The surface this binder covers is a patch of helices, loops and sheet on RPABC1 from Nematocida, a subunit shared by DNA-directed RNA polymerases I, II and III. The binder is a 70-residue minibinder. Every structure and binding outcome described here is computed, not measured.

The target sequence: MCDQEELRKLWLCQKTIYQMMKDRGYTVSETDAEMSIEEFKKAYPSLVTTGSKHALSMLFQHSSETKRQLFVFFPDSAYFKAKDIKLYISTLGKQNIYNGIIVCKDTLKAHSLKALDEARKDYDLELFYIRELLFNITKHKDVPRHTLLTEEEKQHLLKERKVGENKLRKILTSDVVNRYYGGKRGQVFRITRQSETAGISIDYRLVE

The starting binder: NKEFAEVIKFLIKRLKMLISRTKNPEFREELEKLEKAFEKVKDDDDDDDDEKYLNLKILLMKLLQKIIIE

In silico complex, binder last:
């Protein structure tokens, strides 16, 4: 059974996930994204009655790539085991979904991380901890706007600047902003900053 | 468990009614794919309860998404 503090954390986590998926180009209902904590408690009574988090699971469909779907898992345990990864892979495979996000309370043990890495051979599986999703990091005043370029936009940029991608500045795949947008190695961000003195400044970073 | 089976039976019955009333052939085809998927979840006795729950939830969300679009 979840206490009031845990309910608030799960509610904040859900709000961040809706914002993140909208920013990734998935279809998100505004009523779901703006759910109050009281509406959240009414929508997920199992959190109070049994403590099961499976009801929080979410399916998203990309707005322009309609066959691109993503499922968000909420394991019941504080961390998940290799058997839970087998459950998630079996579920995704039966549904022809190849993108997943797993939201965990606590740090995974090495065995579970190894099983996750094996699953990543066939599935795009992302891992977030609840503590990382309590607020939307991209809303912080010090985080400039990041836009993932399409491959066509990337190639245009490289041609325009007459450089190879190795000349671009870098952003790691592990960077929290990259993780928010789900950027993959080889993609390029355009970073737009408002400057009080120079107006708008543009920077580009290659995900690596 | 038996409660999942009754819920699935109800949803399949309602989905079959929607399929028979739908005039758009592309939408009907998508609904028919979903109906077959619900039948498979209903008939699979080897899945554990958590897997059945997750599959049913995904199928229901897929159905709701297609209804909203149409």
């Amino acid at each position: 059974m979840c206490d009031q503090e845990e309910l608030r954390k799960l509610w904040l986590c859900q709000k961040t996930i809706y914002q993140m998926m909208k920013d990734r180009g998935y279809t998100v209902s505004e009523t779901d994204a703006e759910m109050s904590i009281e509406e959240f408690k009414k929508a997920y009574p199992s959190l109070v009655t049994t403590g099961s988090k499976h009801a929080l699971s979410m399916l998203f469909q990309h707005s322009s790539e309609t066959k691109r779907q993503l499922f968000v898992f909420f394991p019941d345990s504080a961390y998940f085991k290799a058997k839970d990864i087998k459950l998630y892979i079996s579920t995704l495979g039966k549904q022809n979904i190849y993108n997943g996000i797993i939201v965990c309370k606590d740090t995974l043990k090495a065995h579970s991380l190894k099983a996750l890495d094996e699953a990543r051979k066939d599935y795009d599986l992302e891992l977030f901890y609840i503590r990382e999703l309590l607020f939307n990091i991209t809303k912080h005043k010090d985080v400039p706007r990041h836009t993932l370029l399409t491959e066509e936009e990337k190639q245009h940029l490289l041609k325009e600047r007459k450089v190879g991608e190795n000349k671009l500045r870098k952003i790691l795949t592990s960077d929290v902003v990259n993780r928010y947008y789900g950027g993959k190695r080889g993609q390029v961000f355009r970073i737009t900053r408002q400057s009080e003195t120079a107006g708008i400044s543009i920077d580009y970073r290659l995900v690596e | 468990n038996k409660e999942f089976a009754e819920v699935i039976k109800f949803l399949i019955k309602r989905l079959k009614m929607l399929i028979s009333r739908t005039k758009n052939p592309e939408f009907r085809e998508e609904l028919e794919k979903l109906e077959k998927a619900f039948e498979k979840v209903k008939d699979d006795d080897d899945d554990d309860d958590d897997e059945k729950y997750l599959n049913l939830k995904i199928l229901l969300m897929k159905l709701l998404q297609k209804i909203i679009i149409e």

At the outset, the binder's third helix supplies most of the contacts. Its Leu54, Ile58 and Met61 rest on largely nonpolar target surface, while its Asn55, Lys57, Lys62 and Gln65 form hydrogen bonds. All substitutions are in the binder, and each variant is compared with the reference, the best design so far.

The pair p.Asp47Glu+p.Lys57Leu is predicted to make the binder bind no differently. Binder position 47, in a loop, gives up its salt bridge to target Lys94. Leucine at 57 cannot hydrogen-bond to the backbone of target Ala55 as lysine did, and only grazes target His54 and Ser57. Either those bonds matter little or new contacts from the first helix compensate.

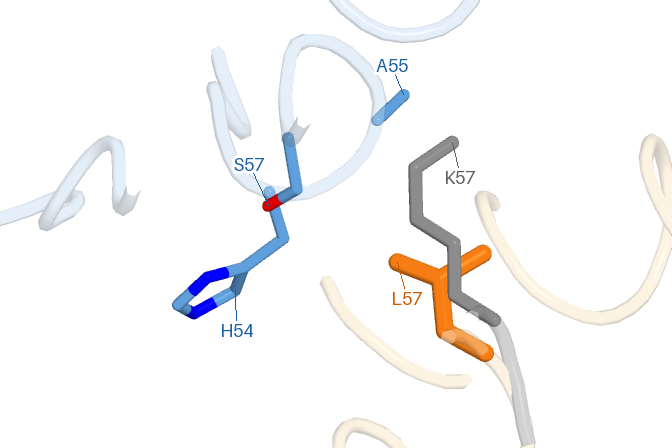
p.Lys57Leu beside target His54, Ala55 and Ser57, with the old side chain gray, the new one orange and target residues blue. In every panel, a dashed line is a polar contact in that particular model; the description keeps to bonds found in a majority of the models.

With p.Ile58Thr, binding is expected to decrease. The isoleucine sits mid-helix against target Phe71, Gln95 and Ile97, and with threonine the binder finds no reliable placement. A smaller side chain bearing a hydroxyl probably suits this greasy spot poorly.

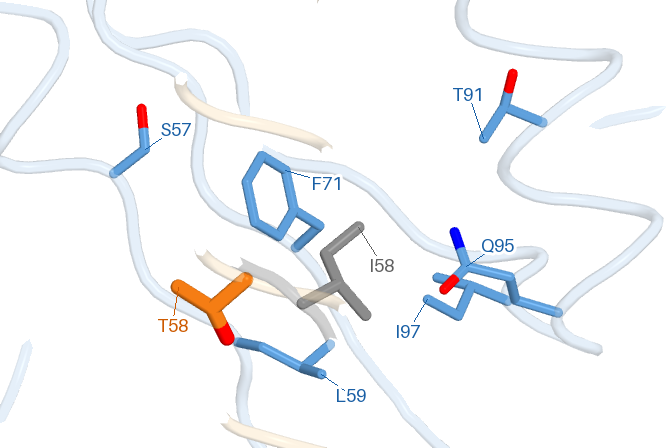
p.Ile58Thr with target Phe71, Gln95 and Ile97.

Following p.Lys62Gln, the binder is predicted to bind about as strongly as before. Lysine hydrogen-bonds to the side chain and backbone of target Gln95, whereas glutamine bonds to target Gln69. Trading one polar partner for another seems acceptable here.

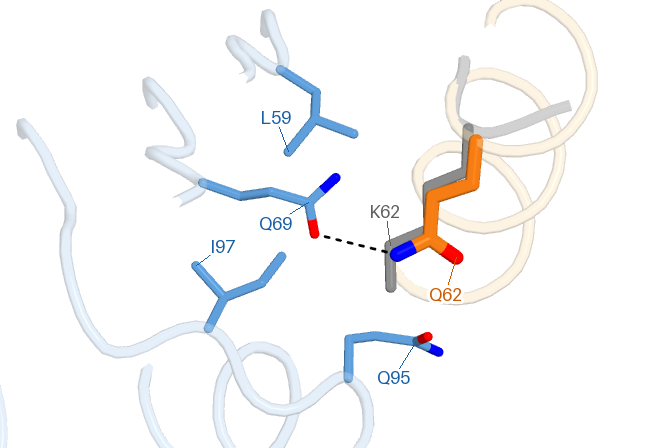
p.Lys62Gln with target Gln69 and Gln95.

When p.Lys57Arg is present, the modelled grip holds steady. Arginine keeps the charge but loses the bond to the backbone of target Ala55, merely brushing target His54 and Ser57. That bond again looks dispensable, and the starting design remains the reference.

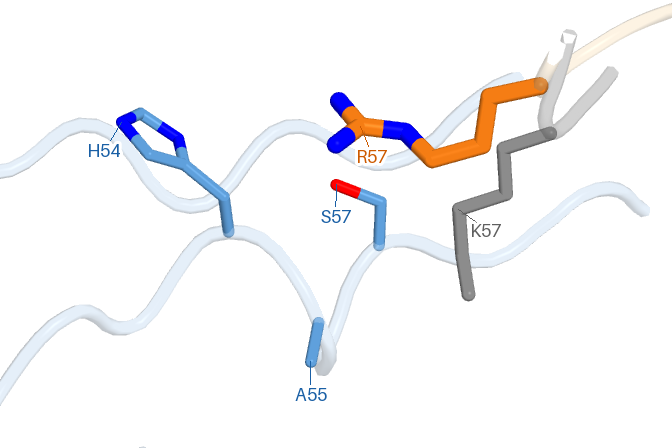
p.Lys57Arg with target His54, Ala55 and Ser57.

The combination p.Tyr53Asp+p.Leu54Ser makes predicted binding worse. Binder Tyr53 lies against target His54 and Ala55, and binder Leu54 against the rings of target Phe71, Phe73 and Tyr88. With small polar replacements, no dependable complex emerges. Lost nonpolar packing is the likely cause, though the two changes cannot be separated.

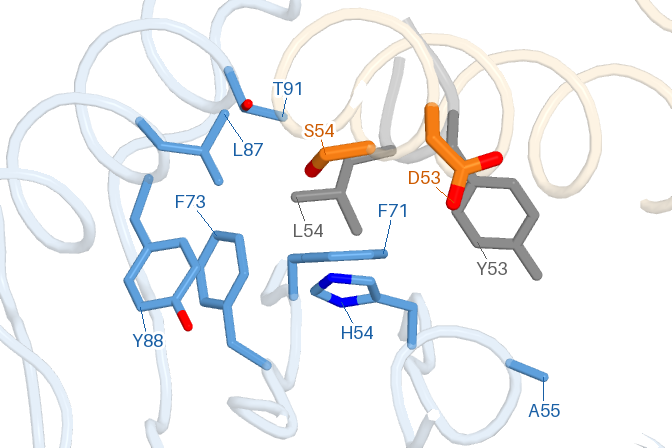
p.Tyr53Asp+p.Leu54Ser overlaid on the reference pose, with target His54, Ala55, Phe71, Phe73 and Tyr88.

For p.Phe10Asp+p.Leu59Val, binding is expected to increase. Binder Phe10, in the first helix, has no lasting contact, but aspartate hydrogen-bonds to the side chain and backbone of target Ser46, a natural job for a short carboxylate. Valine at 59 largely withdraws from target Gln95, and the binder's loop loses its salt bridges to target Lys94. The new bonds are a plausible explanation, although neither substitution is tested alone. Both enter the reference.

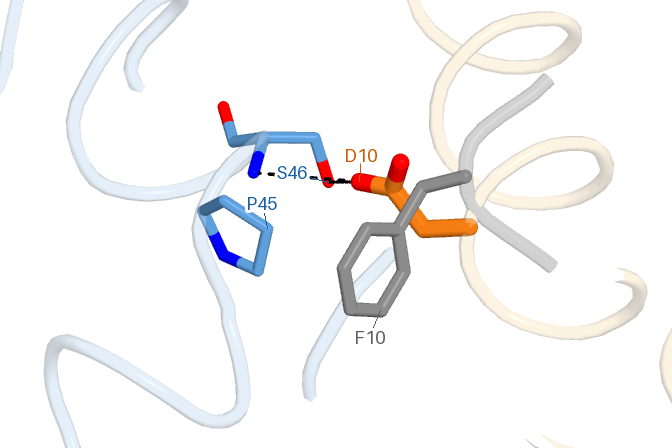
p.Phe10Asp with target Pro45 and Ser46, the old binder overlaid on the new pose.

After p.Val7Phe+p.Leu54Arg, the binder is predicted to bind far more weakly. Binder Val7 nestles against target His54 and Ala55, and binder Leu54 against target Phe71, Phe73, Tyr88 and Thr91. The variant has no trustworthy pose. Phenylalanine may crowd the first site, arginine may bring an unpaired charge into the second, or both.

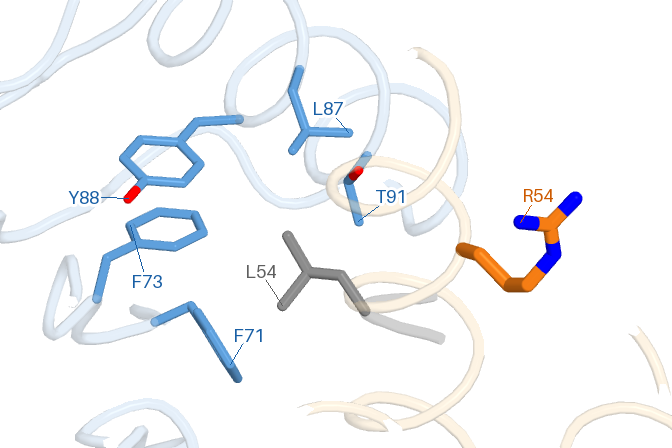
p.Leu54Arg overlaid on the reference pose, with target Phe71, Phe73, Tyr88 and Thr91.

With p.Glu3Asp+p.Ile58Thr+p.Lys62Arg in place, the modelled hold loosens sharply. The original residues touch target Thr50 and Ser52 (from position 3), Phe71, Thr91 and Gln95 (from 58), and Leu59, Gln95 and Ile97 (from 62). Their new contacts are unknown because the placement is uncertain. Threonine at 58 already hurts alone, making it the leading suspect.

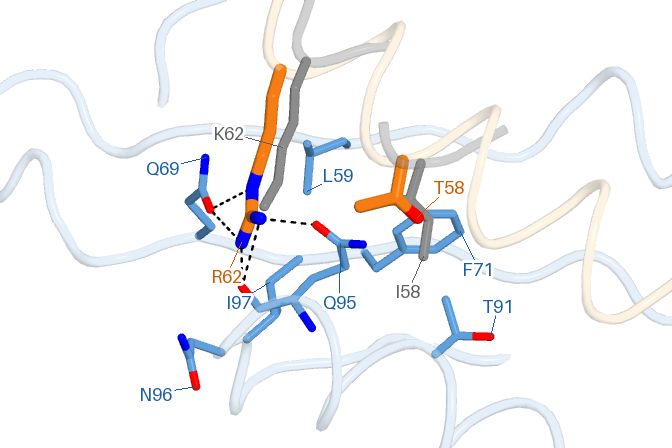
p.Ile58Thr and p.Lys62Arg with target Leu59, Phe71, Gln95 and Ile97.

The substitution p.Lys57Gln is predicted to make the binder bind better. Glutamine keeps a hydrogen bond to the backbone of target His54 while dropping lysine's bonds to target Ala55 and Ser57. Further along, binder Met61 gains contact with target Phe71. Since leucine and arginine brought no gain, a neutral hydrogen-bonding group may fit best, but the contacts do not fully explain the improvement. This becomes the reference.

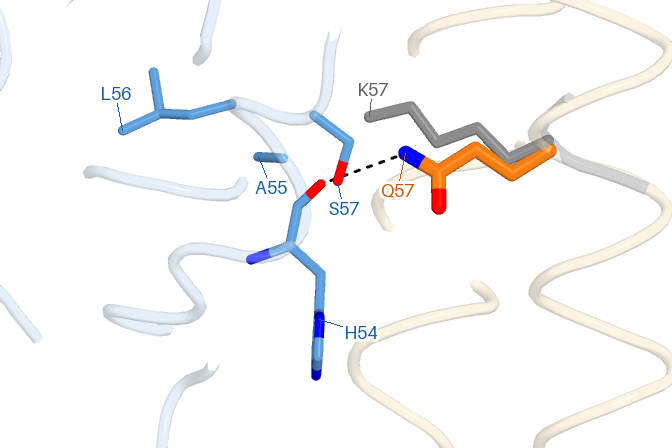
p.Lys57Gln with target His54, Ala55 and Ser57.

Given p.Leu54Lys+p.Ile69Trp, expected binding falls steeply. The binder adopts a different pose. Position 69, previously skimming target Thr27 and Gln61, now sets tryptophan against target His54, Ser57, Phe71 and Tyr88. Position 54 leaves target Leu87, Tyr88 and Thr91 for target Thr27. The aromatic patch may be rejecting the charge, attracting the large ring, or both.

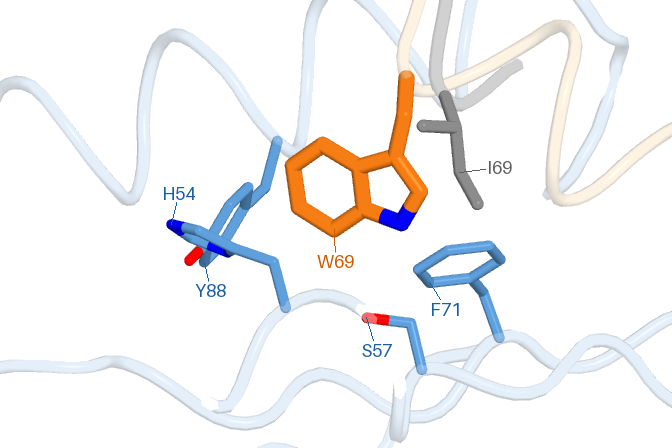
p.Ile69Trp with target His54, Ser57, Phe71 and Tyr88, the old binder overlaid on the new pose.

Following p.Glu3Asp+p.Ile69Asn, predicted binding is stronger. The shorter acid at position 3 shifts from target Ser52 to Thr50 and no longer sits near the like charge of target Asp76. Asparagine at 69 makes only glancing contact with target Gln61, while binder Leu54 regains target Phe71 and Phe73. Reduced repulsion may help, though the credit cannot be divided. Both substitutions carry forward.

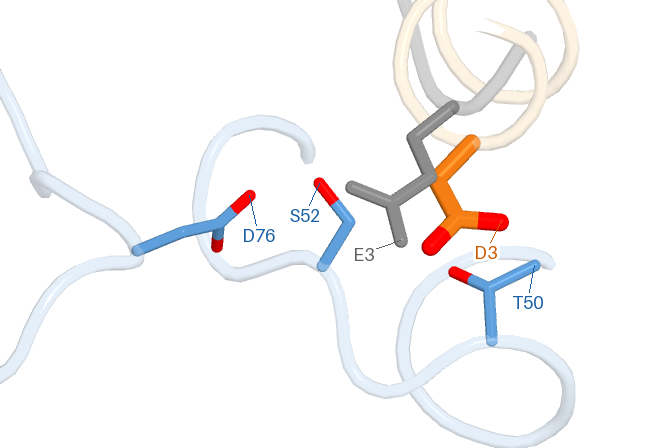
p.Glu3Asp with target Thr50, Ser52 and Asp76.

When p.Asn55Gln+p.Met61Phe+p.Gln65Ile are present, the computed grip is much looser. Position 55 keeps its hydrogen bond to target Gln95, and phenylalanine at 61 meets the same target residues as methionine: Ser57, Met58, Leu59 and Phe71. Isoleucine at 65, however, cannot reproduce glutamine's hydrogen bonds to target Gln69 and the backbone of target Leu59. That is the clearest chemical loss, though the rigid ring at 61 could also fit less well.

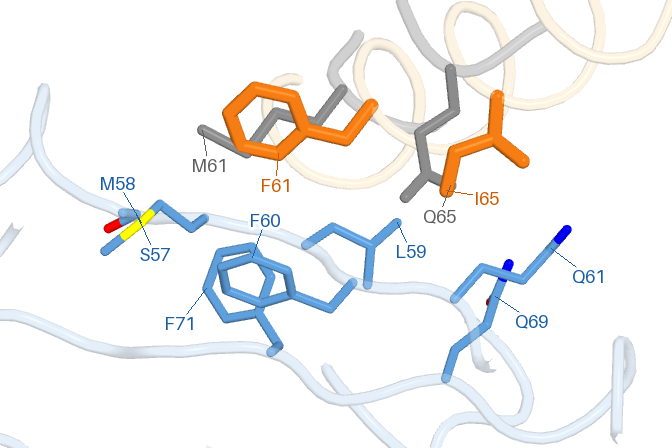
p.Met61Phe and p.Gln65Ile with target Met58, Leu59, Gln69 and Phe71.

The pair p.Lys9Glu+p.Gln65Ile makes the binder bind worse in the prediction. Binder position 9 has no persistent target contact with either charge. Isoleucine at 65 again replaces hydrogen bonds with simple contact against target Leu59 and Gln61, so suspicion falls there.

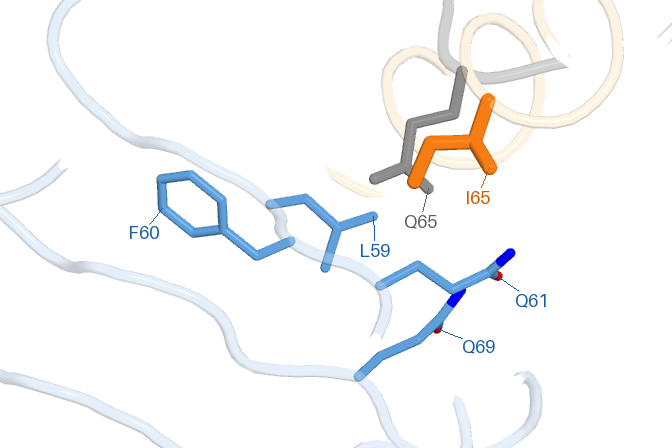
p.Gln65Ile with target Leu59, Gln61 and Gln69.

With p.Ile58Ala+p.Gln65Glu, binding is expected to drop greatly. No convincing pose remains. Alanine probably cannot fill isoleucine's place against target Phe71 and Gln95. Glutamate, unlike glutamine, has no side-chain NH to offer the backbone of target Leu59, so either change could be responsible.

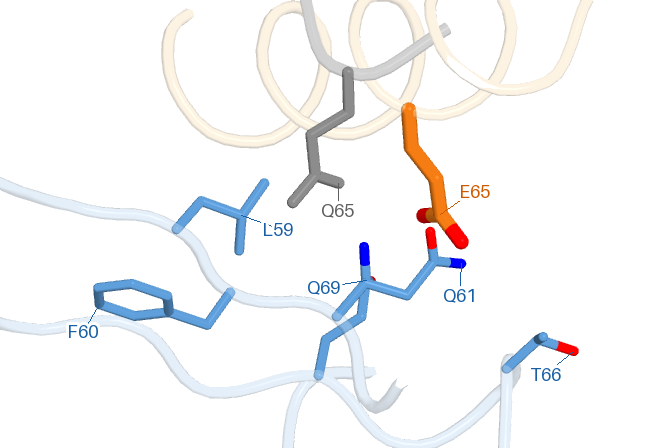
p.Gln65Glu overlaid on the reference pose, with target Leu59, Gln61 and Gln69.

After p.Gln65Ile alone, the binder is predicted to bind more weakly. The hydrogen bonds to target Leu59 and Gln69 disappear, and touching target Leu59 and Gln61 apparently cannot replace them. This isolates a cost at position 65. It also suggests that the substitutions at 55 or 61 deepened the loss in the earlier triple variant.

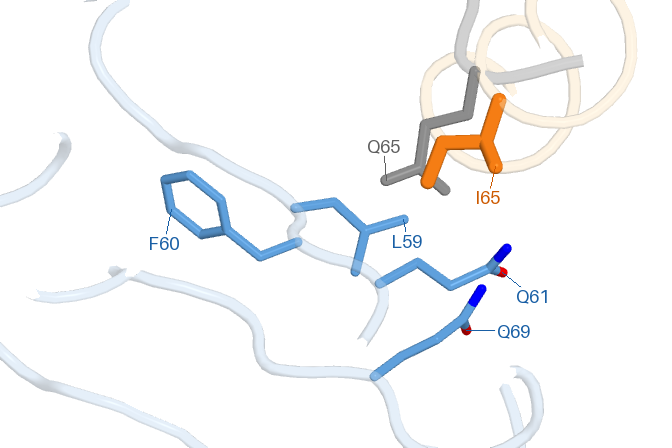
p.Gln65Ile with target Leu59, Phe60, Gln61 and Gln69.

With p.Asp3Val+p.Val7Ala+p.Leu18Lys present, the modelled hold tightens. Valine at 3 trades target Thr50 for Ser52 and His54, and alanine at 7 keeps its contact with target His54 and Ala55. Position 18, formerly without a steady partner, now forms a salt bridge to target Asp32 and hydrogen bonds to target Ser29 and Thr31. Binder Arg14 also pairs with target Asp32. The first helix seems better anchored at both ends, though no single substitution can claim the gain. All three join the reference.

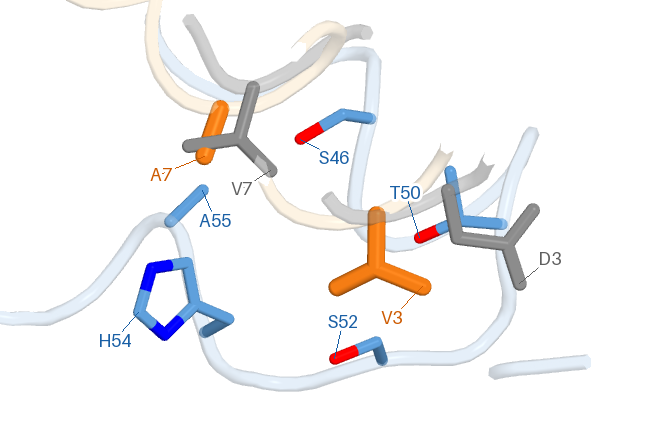
p.Asp3Val and p.Val7Ala with target Thr50, Ser52, His54 and Ala55.

The pair p.Ala7Ile+p.Ile68Leu is predicted to make binding worse. Isoleucine at 7 still meets target His54 and Ala55, but binder Val3 loses target Ser52 and His54, and binder Asp10 loses target Tyr44. Leucine at 68 extends its contact from target Ser29 to Thr27 and Val28. Extra bulk at 7 may be propping the first helix away, although the change at 68 could contribute.

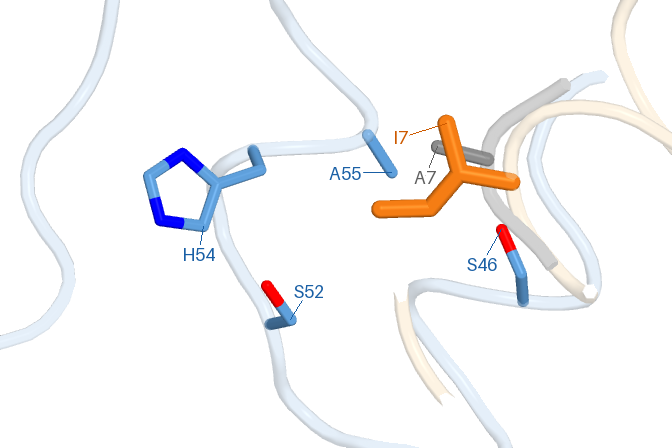
p.Ala7Ile with target Ser52, His54 and Ala55.

The best design overall is therefore the p.Asp3Val+p.Val7Ala+p.Leu18Lys variant, which also retains Asp10, Gln57, Val59 and Asn69. It is predicted to bind far better than the starting binder, with a confidently modelled interface.

Its sequence: NKVFAEAIKDLIKRLKMKISRTKNPEFREELEKLEKAFEKVKDDDDDDDDEKYLNLQIVLMKLLQKIINE

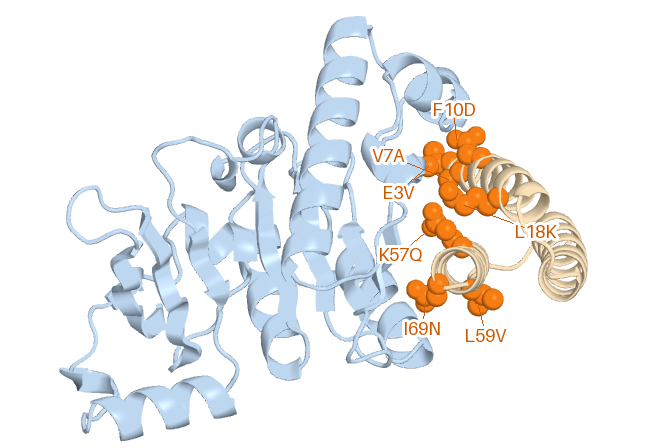
The final complex, with the target pale blue, the binder pale orange and side chains that differ from the start as orange spheres.

For this target, the predictions favor a nonpolar center on the binder's third helix: Leu54 against target Leu87, Tyr88 and Thr91, Ile58 near target Gln95, and Met61 over target Met58, Leu59 and Phe71. Around it they favor hydrogen bonds, from Gln57 to target His54 and from Gln65 to the backbone of target Leu59. Binder position 62 accepts lysine or glutamine, and the loop's salt bridges appear expendable.

On the first helix, where the evidence comes from combined substitutions, the predictions favor valine at 3 and a small residue at 7 beside target His54, aspartate at 10 facing target Ser46, and positive side chains at 14 and 18 facing target Asp32. They argue against threonine at 58 and isoleucine at 65. Less directly, they also disfavor alanine at 58, polar or charged residues at 54, and bulk at 7.